Biochemist: The target is a DUF3168 domain-containing protein from Hyphomicrobiales: MIAALELQAAVVAHLLADADLAALVGDRIHDSAPRAAAFPSVTFGETGQADWSSDNEAGGEVRLSLHVWSRGVGKREAWTVIGHLMRLLHDAPLSLEAHALVLLRVTFAEVRLDPDGLTEHGVVRVAALVED

The starting antibody Fv, with each chain numbered sequentially, is: VH: QVQLVQSGAEVKKPGASVKVSCKAFGYTFTDSIIHWVRQAPGQGLEWVGWIYPYLGVTNYAQKFQGRVTMTRDTSISTAYMELSRLRSDDTAVYYCARTASDEKQLAIWGQGTMVTVSS VL: DIQMTQSPSSVSASVGDRVTIACRASESVRKHLNWYQQRPGKAPQLLIYAADNLESGVPSRFSGSGSGTDFTLTINSLQPEDFATYYCQQSKDGPLTFGGGTKLEIK

The two are predicted to dock like this:
Amino acid sequence: MIAALELQAAVVAHLLADADLAALVGDRIHDSAPRAAAFPSVTFGETGQADWSSDNEAGGEVRLSLHVWSRGVGKREAWTVIGHLMRLLHDAPLSLEAHALVLLRVTFAEVRLDPDGLTEHGVVRVAALVED
Amino acid sequence: QVQLVQSGAEVKKPGASVKVSCKAFGYTFTDSIIHWVRQAPGQGLEWVGWIYPYLGVTNYAQKFQGRVTMTRDTSISTAYMELSRLRSDDTAVYYCARTASDEKQLAIWGQGTMVTVSS
Amino acid sequence: DIQMTQSPSSVSASVGDRVTIACRASESVRKHLNWYQQRPGKAPQLLIYAADNLESGVPSRFSGSGSGTDFTLTINSLQPEDFATYYCQQSKDGPLTFGGGTKLEIK
């Protein structure tokens, strides 16, 4: 149905297949922030889909955010996880079931200390162009 | 303590489908990927695919794409593998295996389910 | 797909012998290489993960070494229970791939 859901499933499968990322986060890739999480972990945040080409073709831009949760010393662990996410996602040739993936790009990354003073919170934003 | 228990042996005719179950005990079922690996008689190990029970996301070997479906029921901590349009070269023992939490090694294996496809 | 080649395909040895089994990957898997033991009629069991880490409960006579493309499983002082088939497996990339196996038989 929705390109955003297909893309998220493809991204999850792609991330879970990588051993270097798994050495840091294991299988801890979730769709909501964990209440009693093992760290580090990755969760999906907001997703959005916008139709930017509605003349002759059905397609659009899908935006996903990924969140990195880390309680290592300083920001190094969170940035290391982000580095793997960027390696795995930027220009990744993912296969979608009902849509064609034209482009996948990492568009933004940052790490901030959460208000709890304990958790380093990484954000990675990804944009995809998809066609029907 | 931690274990995976699989359904019993199956005998099927070519063209049929089989659904093998894998029930998890002693850990939180949704925390680990479940892999499916098969072994034809006298042969080596062949990866079929995996399911991540938390999200239901799957990844299949290209050889099985279009014929295999992996599902789970989190309420009973059980993963399933269904293989359709069976042929004689699908005769094998089918294993489920759980990854370790921090690596991709297959640390815990089910006992295996023999699937025999013959006319 | 990353191809895994094991050698030898079989080896005969006596209790007390030292045996080595080789595994080669078609491209670097860095340290993402695991070893399994399979006794006849049984599921495989993990012996070694990440090239050289012993799984909990595995006897210290087993060891692994290697990195990149070339890996070795060594069994020092074979015991009767070690006669089984051994598989290497890379876990760097999906699809996961296994070596063809090495059958260790009593001489």

Structural biologist: Every structure and effect here is computed, with nothing measured.

Biochemist: The first mutant combines VL Lys92Arg and Asp93Tyr. Lys92 grazes target Ala17, Asp18 and Ala19, while Asp93 sits near the like-charged Asp18. What is the predicted effect on binding?

Structural biologist: The pair is predicted to impair it. Removing a repulsion might seem helpful, but there is no reliable pose to explain the loss.

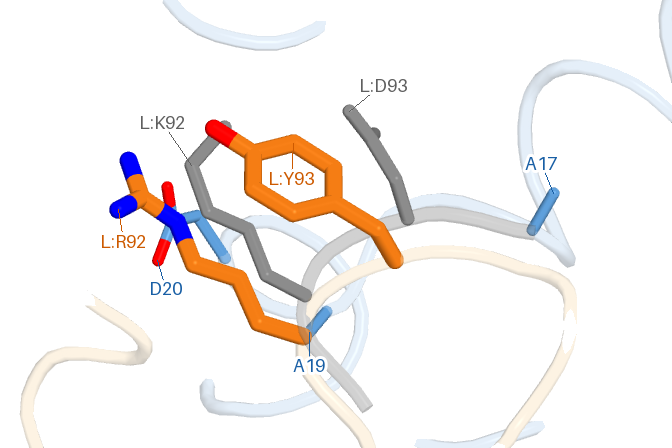
VL Lys92Arg and Asp93Tyr, with old side chains gray, new ones orange, and target Ala17, Ala19 and Asp20 blue. Each close-up shows one of several predicted models, with close polar atoms joined by dashes; only those that persist from model to model count as bonds in the text.

Biochemist: Take VH Ile33Pro with Asn59Arg. Ile33 rests against target Leu16 and Asp27, its backbone hydrogen-bonding to Asp27; Asn59 skims target Ala13. Is the modelled binder stronger or weaker?

Structural biologist: Weaker, with uncertain placement. Proline lacks a backbone amide hydrogen and could forfeit that bond, though either mutation may be responsible.

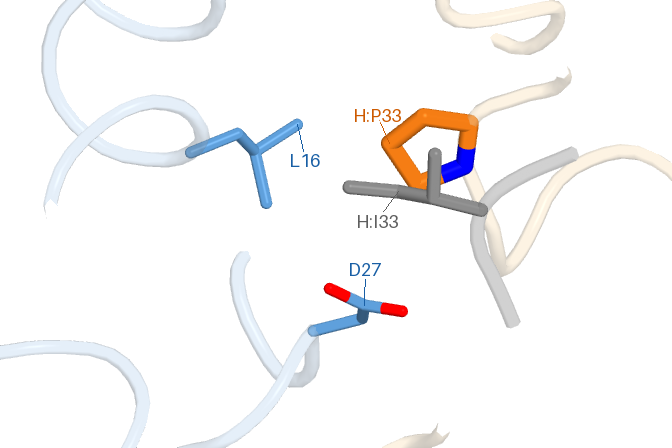
VH Ile33Pro beside target Leu16 and Asp27.

Biochemist: VH Ser32Arg comes with Leu55Pro. Ser32 brushes target Asp27, and Leu55 in CDR-H2 lies against target Val12 and Asp31. Is stronger binding predicted?

Structural biologist: No, it appears weaker. The new contacts are unclear, but proline may sacrifice hydrophobic packing or distort the loop.

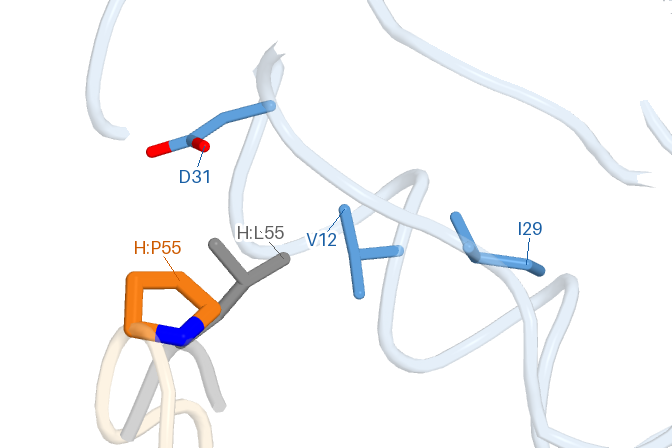
VH Leu55Pro, overlaid on the parent pose, near target Val12, Ile29 and Asp31.

Biochemist: Would VH Lys104Pro with VL Gly94Met be expected to mature affinity? Lys104 meets target Ala19 and Ala22; Gly94 just reaches target Ala17.

Structural biologist: No, predicted affinity erodes. Proline might bend CDR-H3 unfavorably, but no dependable pose emerges and the mutations aren't separated.

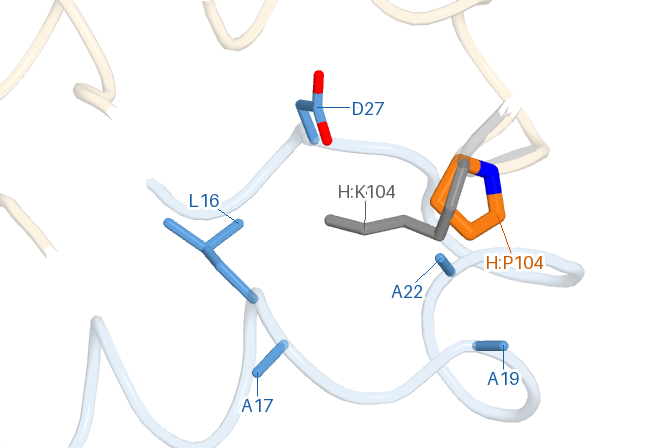
VH Lys104Pro, superimposed on the parent pose, near target Leu16, Ala19 and Ala22.

Biochemist: Consider VH Asp31Thr with VL Lys92Val. The aspartate lightly contacts target Asp27, and the lysine skims target Ala17 through Ala19. Gain, loss or wash?

Structural biologist: A predicted loss. Those marginal contacts don't explain it, and the mutant's placement is unresolved.

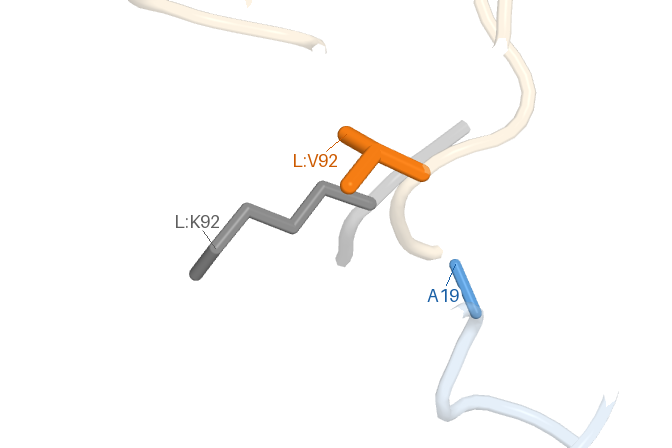
VL Lys92Val beside target Ala19.

Biochemist: VH Ser32Tyr alone replaces the CDR-H1 serine that brushes target Asp27. What should that do to binding?

Structural biologist: Impair it, by prediction, so the starting design remains the parent sequence. There may be little room for a ring, though I have no trustworthy pose to show that.

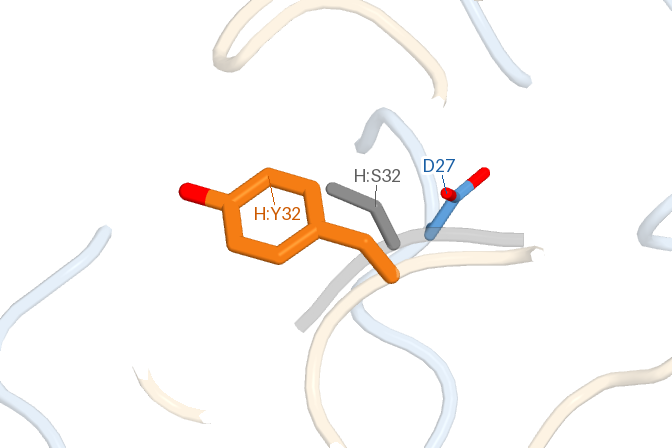
VH Ser32Tyr beside target Asp27.

Biochemist: Next come VH Tyr52His and Val57Met. Tyr52 contacts target Leu16, Asp27 and Ile29, hydrogen-bonding to the backbones of Asp27 and Ile29. Val57 meets target Val12 and Ala13. Stronger or weaker in the model?

Structural biologist: Weaker, without a clear pose. The shorter histidine probably cannot reproduce tyrosine's hydrogen bonds, and methionine may crowd the target helix.

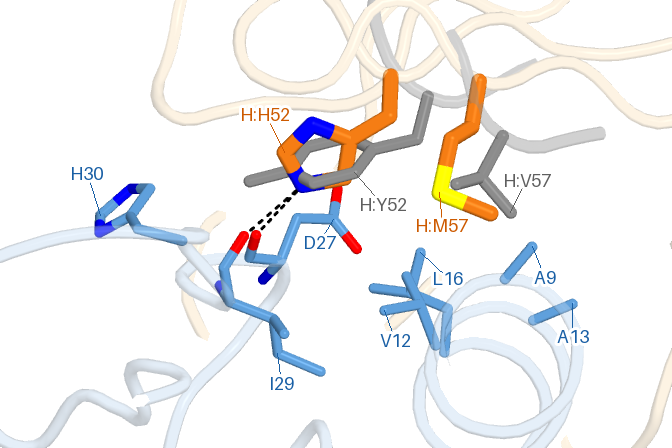
VH Tyr52His and Val57Met with target Val12, Ala13, Leu16, Asp27 and Ile29.

Biochemist: VH Asp102Lys is paired with VL Gly94Leu. Asp102 forms a salt bridge with target Arg28, and Gly94 grazes target Ala17. Is this predicted to bind more strongly?

Structural biologist: Yes, far more strongly, and it becomes the parent sequence. Leu94 settles against target Ala17, while Lys102 gives up the bridge and only skims target Ala22 and Ala23. VH Tyr52 and Leu55 lose some packing. Covering the alanine may outweigh those losses, but neither mutation can be credited alone.

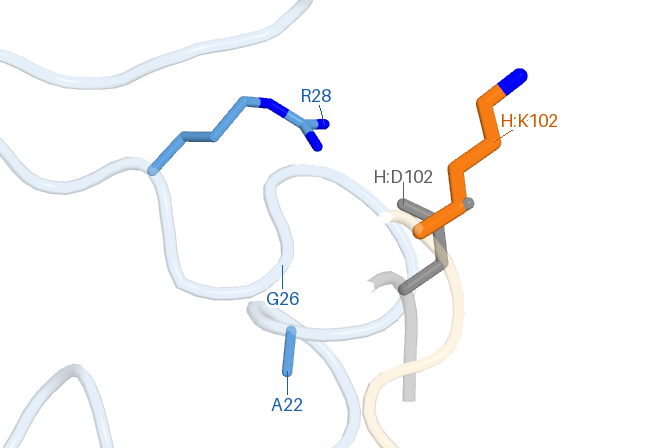
VH Asp102Lys with target Ala22, Gly26 and Arg28.

Biochemist: VH Val57 now sits against target Ala9 and Ala13. Would Val57Phe be expected to mature affinity?

Structural biologist: No, computed affinity falls sharply, so valine stays. The pose is uncertain, but a ring is probably too bulky against this helix.

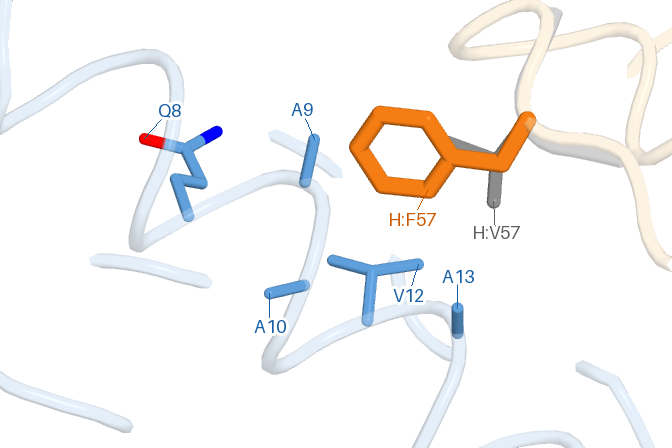
VH Val57Phe, overlaid on the parent pose, near target Ala9, Val12 and Ala13.

Biochemist: VH Lys104Arg replaces a lysine now making only glancing contact with target Leu16 and Ala22. Gain, loss or wash?

Structural biologist: A predicted wash, so lysine stays. Arginine hydrogen-bonds to the target Ala17 backbone and meets Ala19 and Ala22. VH Glu103 gains packing against target Ala23, but VH Trp50 loses target Ala13, so the changes may cancel.

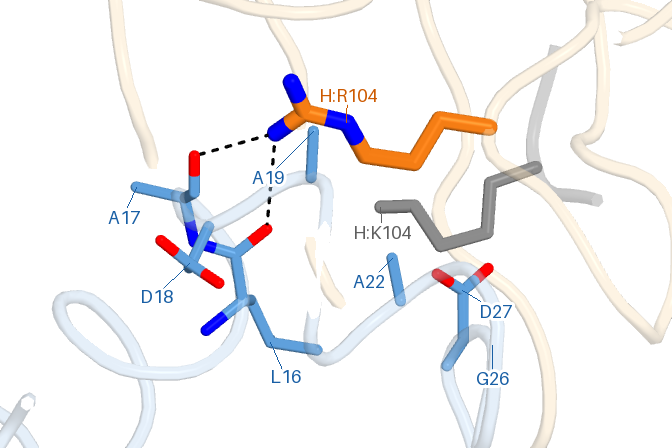
VH Lys104Arg with target Leu16, Ala17, Ala19 and Ala22.

Biochemist: VH Leu55 currently leans on target Val12. Briefly, Leu55Phe and predicted binding?

Structural biologist: It improves greatly, giving a new parent sequence. Phenylalanine keeps target Val12 and adds His30, Asp31 and Phe44, while VH Tyr52 and Val57 regain packing against target Asp27 and Val12, respectively. The ring seems to fill a partly hydrophobic space that leucine underfills.

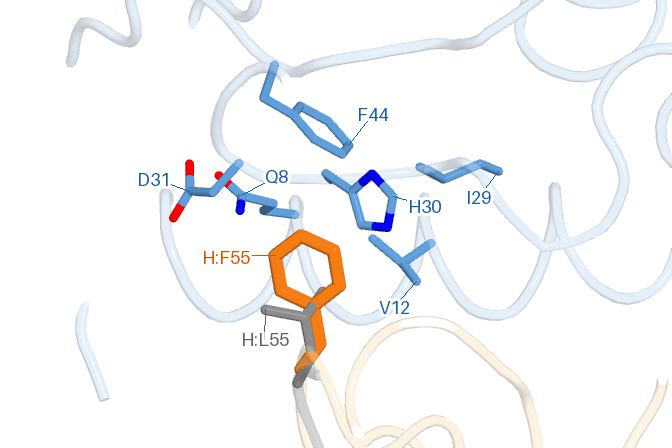
VH Leu55Phe among target Val12, His30, Asp31 and Phe44.

Biochemist: VH Ser32Met with Phe55Pro changes both that ring and the serine grazing target Asp27. Do you expect a stronger binder or a weaker one?

Structural biologist: A far weaker one is predicted. Met32 still only grazes Asp27, and Pro55 holds no consistent contact. Neighboring VH Tyr54 and Val57 lose contacts too, suggesting that proline unsettles CDR-H2, although methionine may contribute.

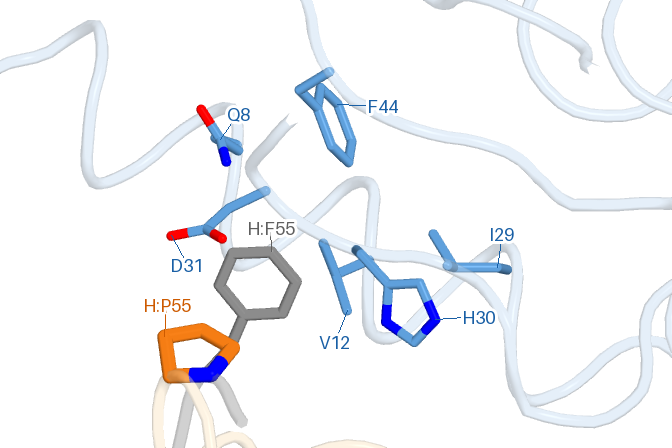
VH Phe55Pro among target Val12, His30, Asp31 and Phe44.

Biochemist: Now VH Ser101Glu with VL His32Tyr. Ser101 skims target Gly26; His32 lies against target Ala19 and hydrogen-bonds to Asp20. Is tighter binding predicted?

Structural biologist: Yes, it appears tighter, and both mutations join the parent sequence. Glu101 hydrogen-bonds through its backbone to target Arg28. Tyr32 keeps histidine's contacts and adds packing against target Asp20. Either the new bond or the larger ring could account for the gain.

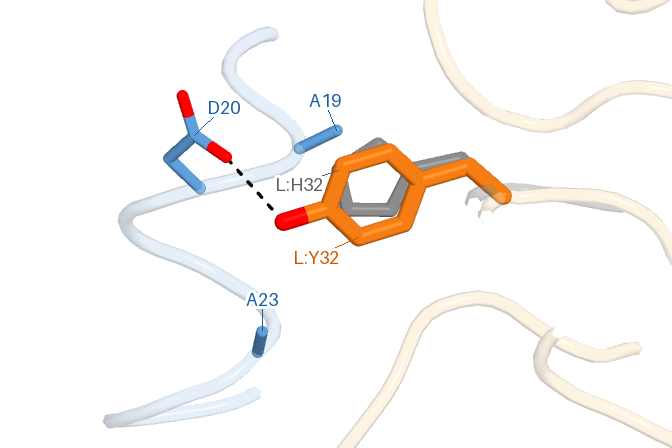
VL His32Tyr with target Ala19, Asp20 and Ala23.

Biochemist: Take VH Tyr54Ser with Lys104Leu. Tyr54 covers target His30 and Asp31, hydrogen-bonding to the latter's backbone and side chain. Lys104 bonds to the target Leu16 backbone and meets Ala22. Is this expected to mature affinity?

Structural biologist: No, modelled affinity erodes. Ser54 hardly reaches target Asp31, and Leu104 keeps Ala22 but loses the hydrogen bond. VH Tyr52 also loses contacts. Lost polar bonding at either site is a plausible cause.

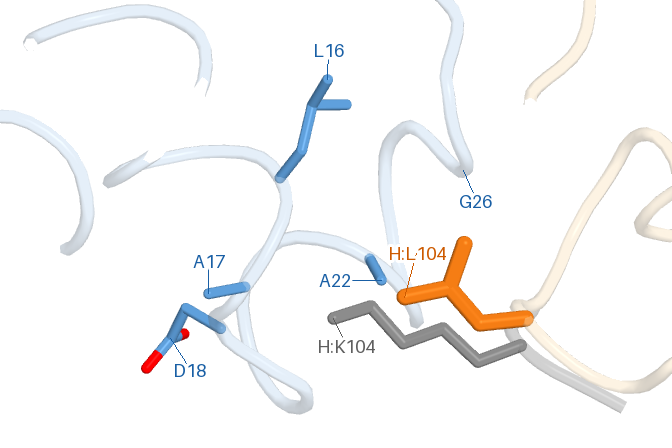
VH Lys104Leu near target Leu16, Ala17 and Ala22.

Biochemist: VH Glu101Phe and Glu103Gly both alter CDR-H3. Glu101 has its backbone bond to target Arg28, and Glu103 brushes target Ala22 and Ala23. Gain, loss or wash?

Structural biologist: A computed wash, so neither is kept. Phe101 retains the bond and rests against Arg28, while Gly103 forms a backbone-to-backbone hydrogen bond with Ala22. The bond to Arg28 apparently doesn't need glutamate; why the added contacts bring nothing is unclear.

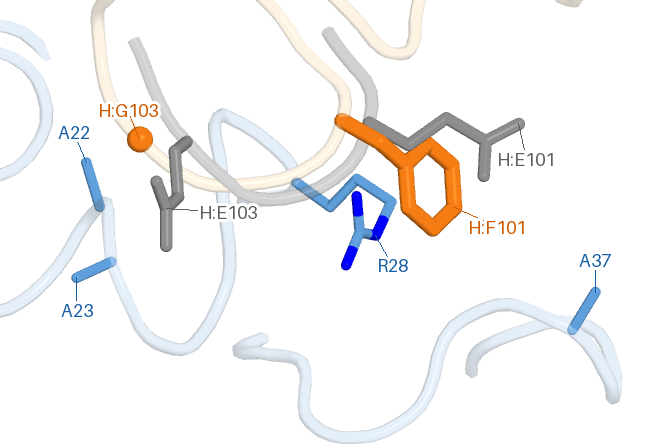
VH Glu101Phe and Glu103Gly with target Ala22, Ala23 and Arg28.

Biochemist: VH Asp31Thr comes with VL Leu94Gln. That aspartate now forms a salt bridge with target Arg35, and Leu94 covers target Ala17. What happens to predicted binding?

Structural biologist: Essentially nothing, and the parent sequence stands. Thr31 loses the bridge and just skims target Asp27, while Gln94 still covers Ala17. The bridge seems dispensable, and glutamine's methylene groups may stand in for leucine.

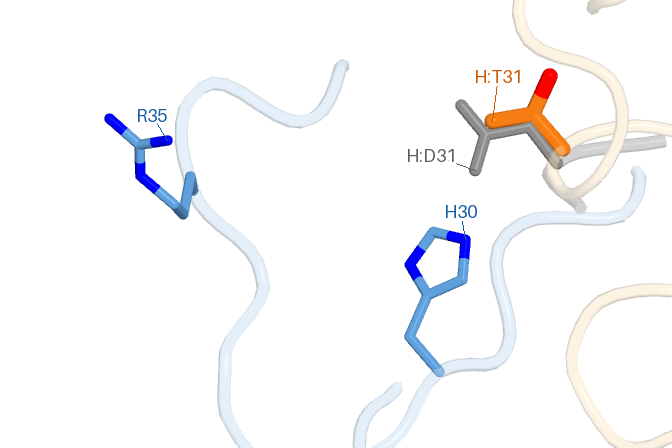
VH Asp31Thr near target His30 and Arg35.

Biochemist: Consider VH Ile33Leu with Tyr54Lys. Ile33 contacts target Leu16 and Asp27, with a backbone bond to Asp27; Tyr54 covers target His30 and bonds to Asp31. Stronger or weaker, by prediction?

Structural biologist: Neither, so they aren't kept. Leu33 retains the Asp27 contacts but loses Leu16. Lys54 lies along target His30 and Asp31, near the like-charged Arg35. Its long chain may partly replace the ring, and a new salt bridge from VH Lys104 to target Asp27 may offset lost hydrogen bonds.

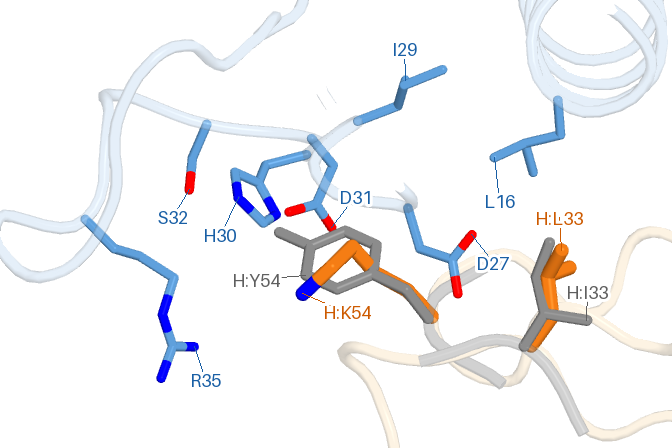
VH Ile33Leu and Tyr54Lys with target Leu16, Asp27, His30, Asp31 and Arg35.

Biochemist: Which design comes out best overall?

Structural biologist: The one carrying VH Leu55Phe, Ser101Glu and Asp102Lys with VL His32Tyr and Gly94Leu, predicted to bind far better than the start: VH: QVQLVQSGAEVKKPGASVKVSCKAFGYTFTDSIIHWVRQAPGQGLEWVGWIYPYFGVTNYAQKFQGRVTMTRDTSISTAYMELSRLRSDDTAVYYCARTAEKEKQLAIWGQGTMVTVSS VL: DIQMTQSPSSVSASVGDRVTIACRASESVRKYLNWYQQRPGKAPQLLIYAADNLESGVPSRFSGSGSGTDFTLTINSLQPEDFATYYCQQSKDLPLTFGGGTKLEIK

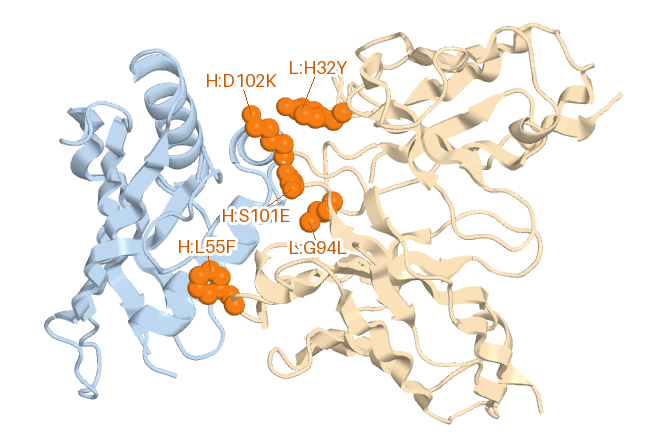
The final complex, with the target pale blue, the binder pale orange and side chains differing from the start as orange spheres.

Biochemist: So what does this target want from a binder?

Structural biologist: The predictions favor close packing by CDR-H2. The clearest preference is phenylalanine at VH 55, against target Val12, Ile29, His30, Asp31 and Phe44, with compact valine at VH 57. VH Ile33, Trp50 and Tyr52 surround target Leu16, while VH Thr99, Tyr52 and the Ile33 backbone hydrogen-bond to target Asp27.

Paired mutations suggest, less firmly, tyrosine at VL 32 joining VL Arg30 at target Asp20, and leucine or glutamine at VL 94 over target Ala17. They also point to a long side chain at VH 54 and a backbone bond from VH 101 to target Arg28. Lysine or arginine suits VH 104, whereas salt bridges from VH 31 and 102 appear optional.

The predictions argue against bulky rings at VH 32 and 57 and, though only seen in paired mutations, prolines at VH 33, 55 and 104.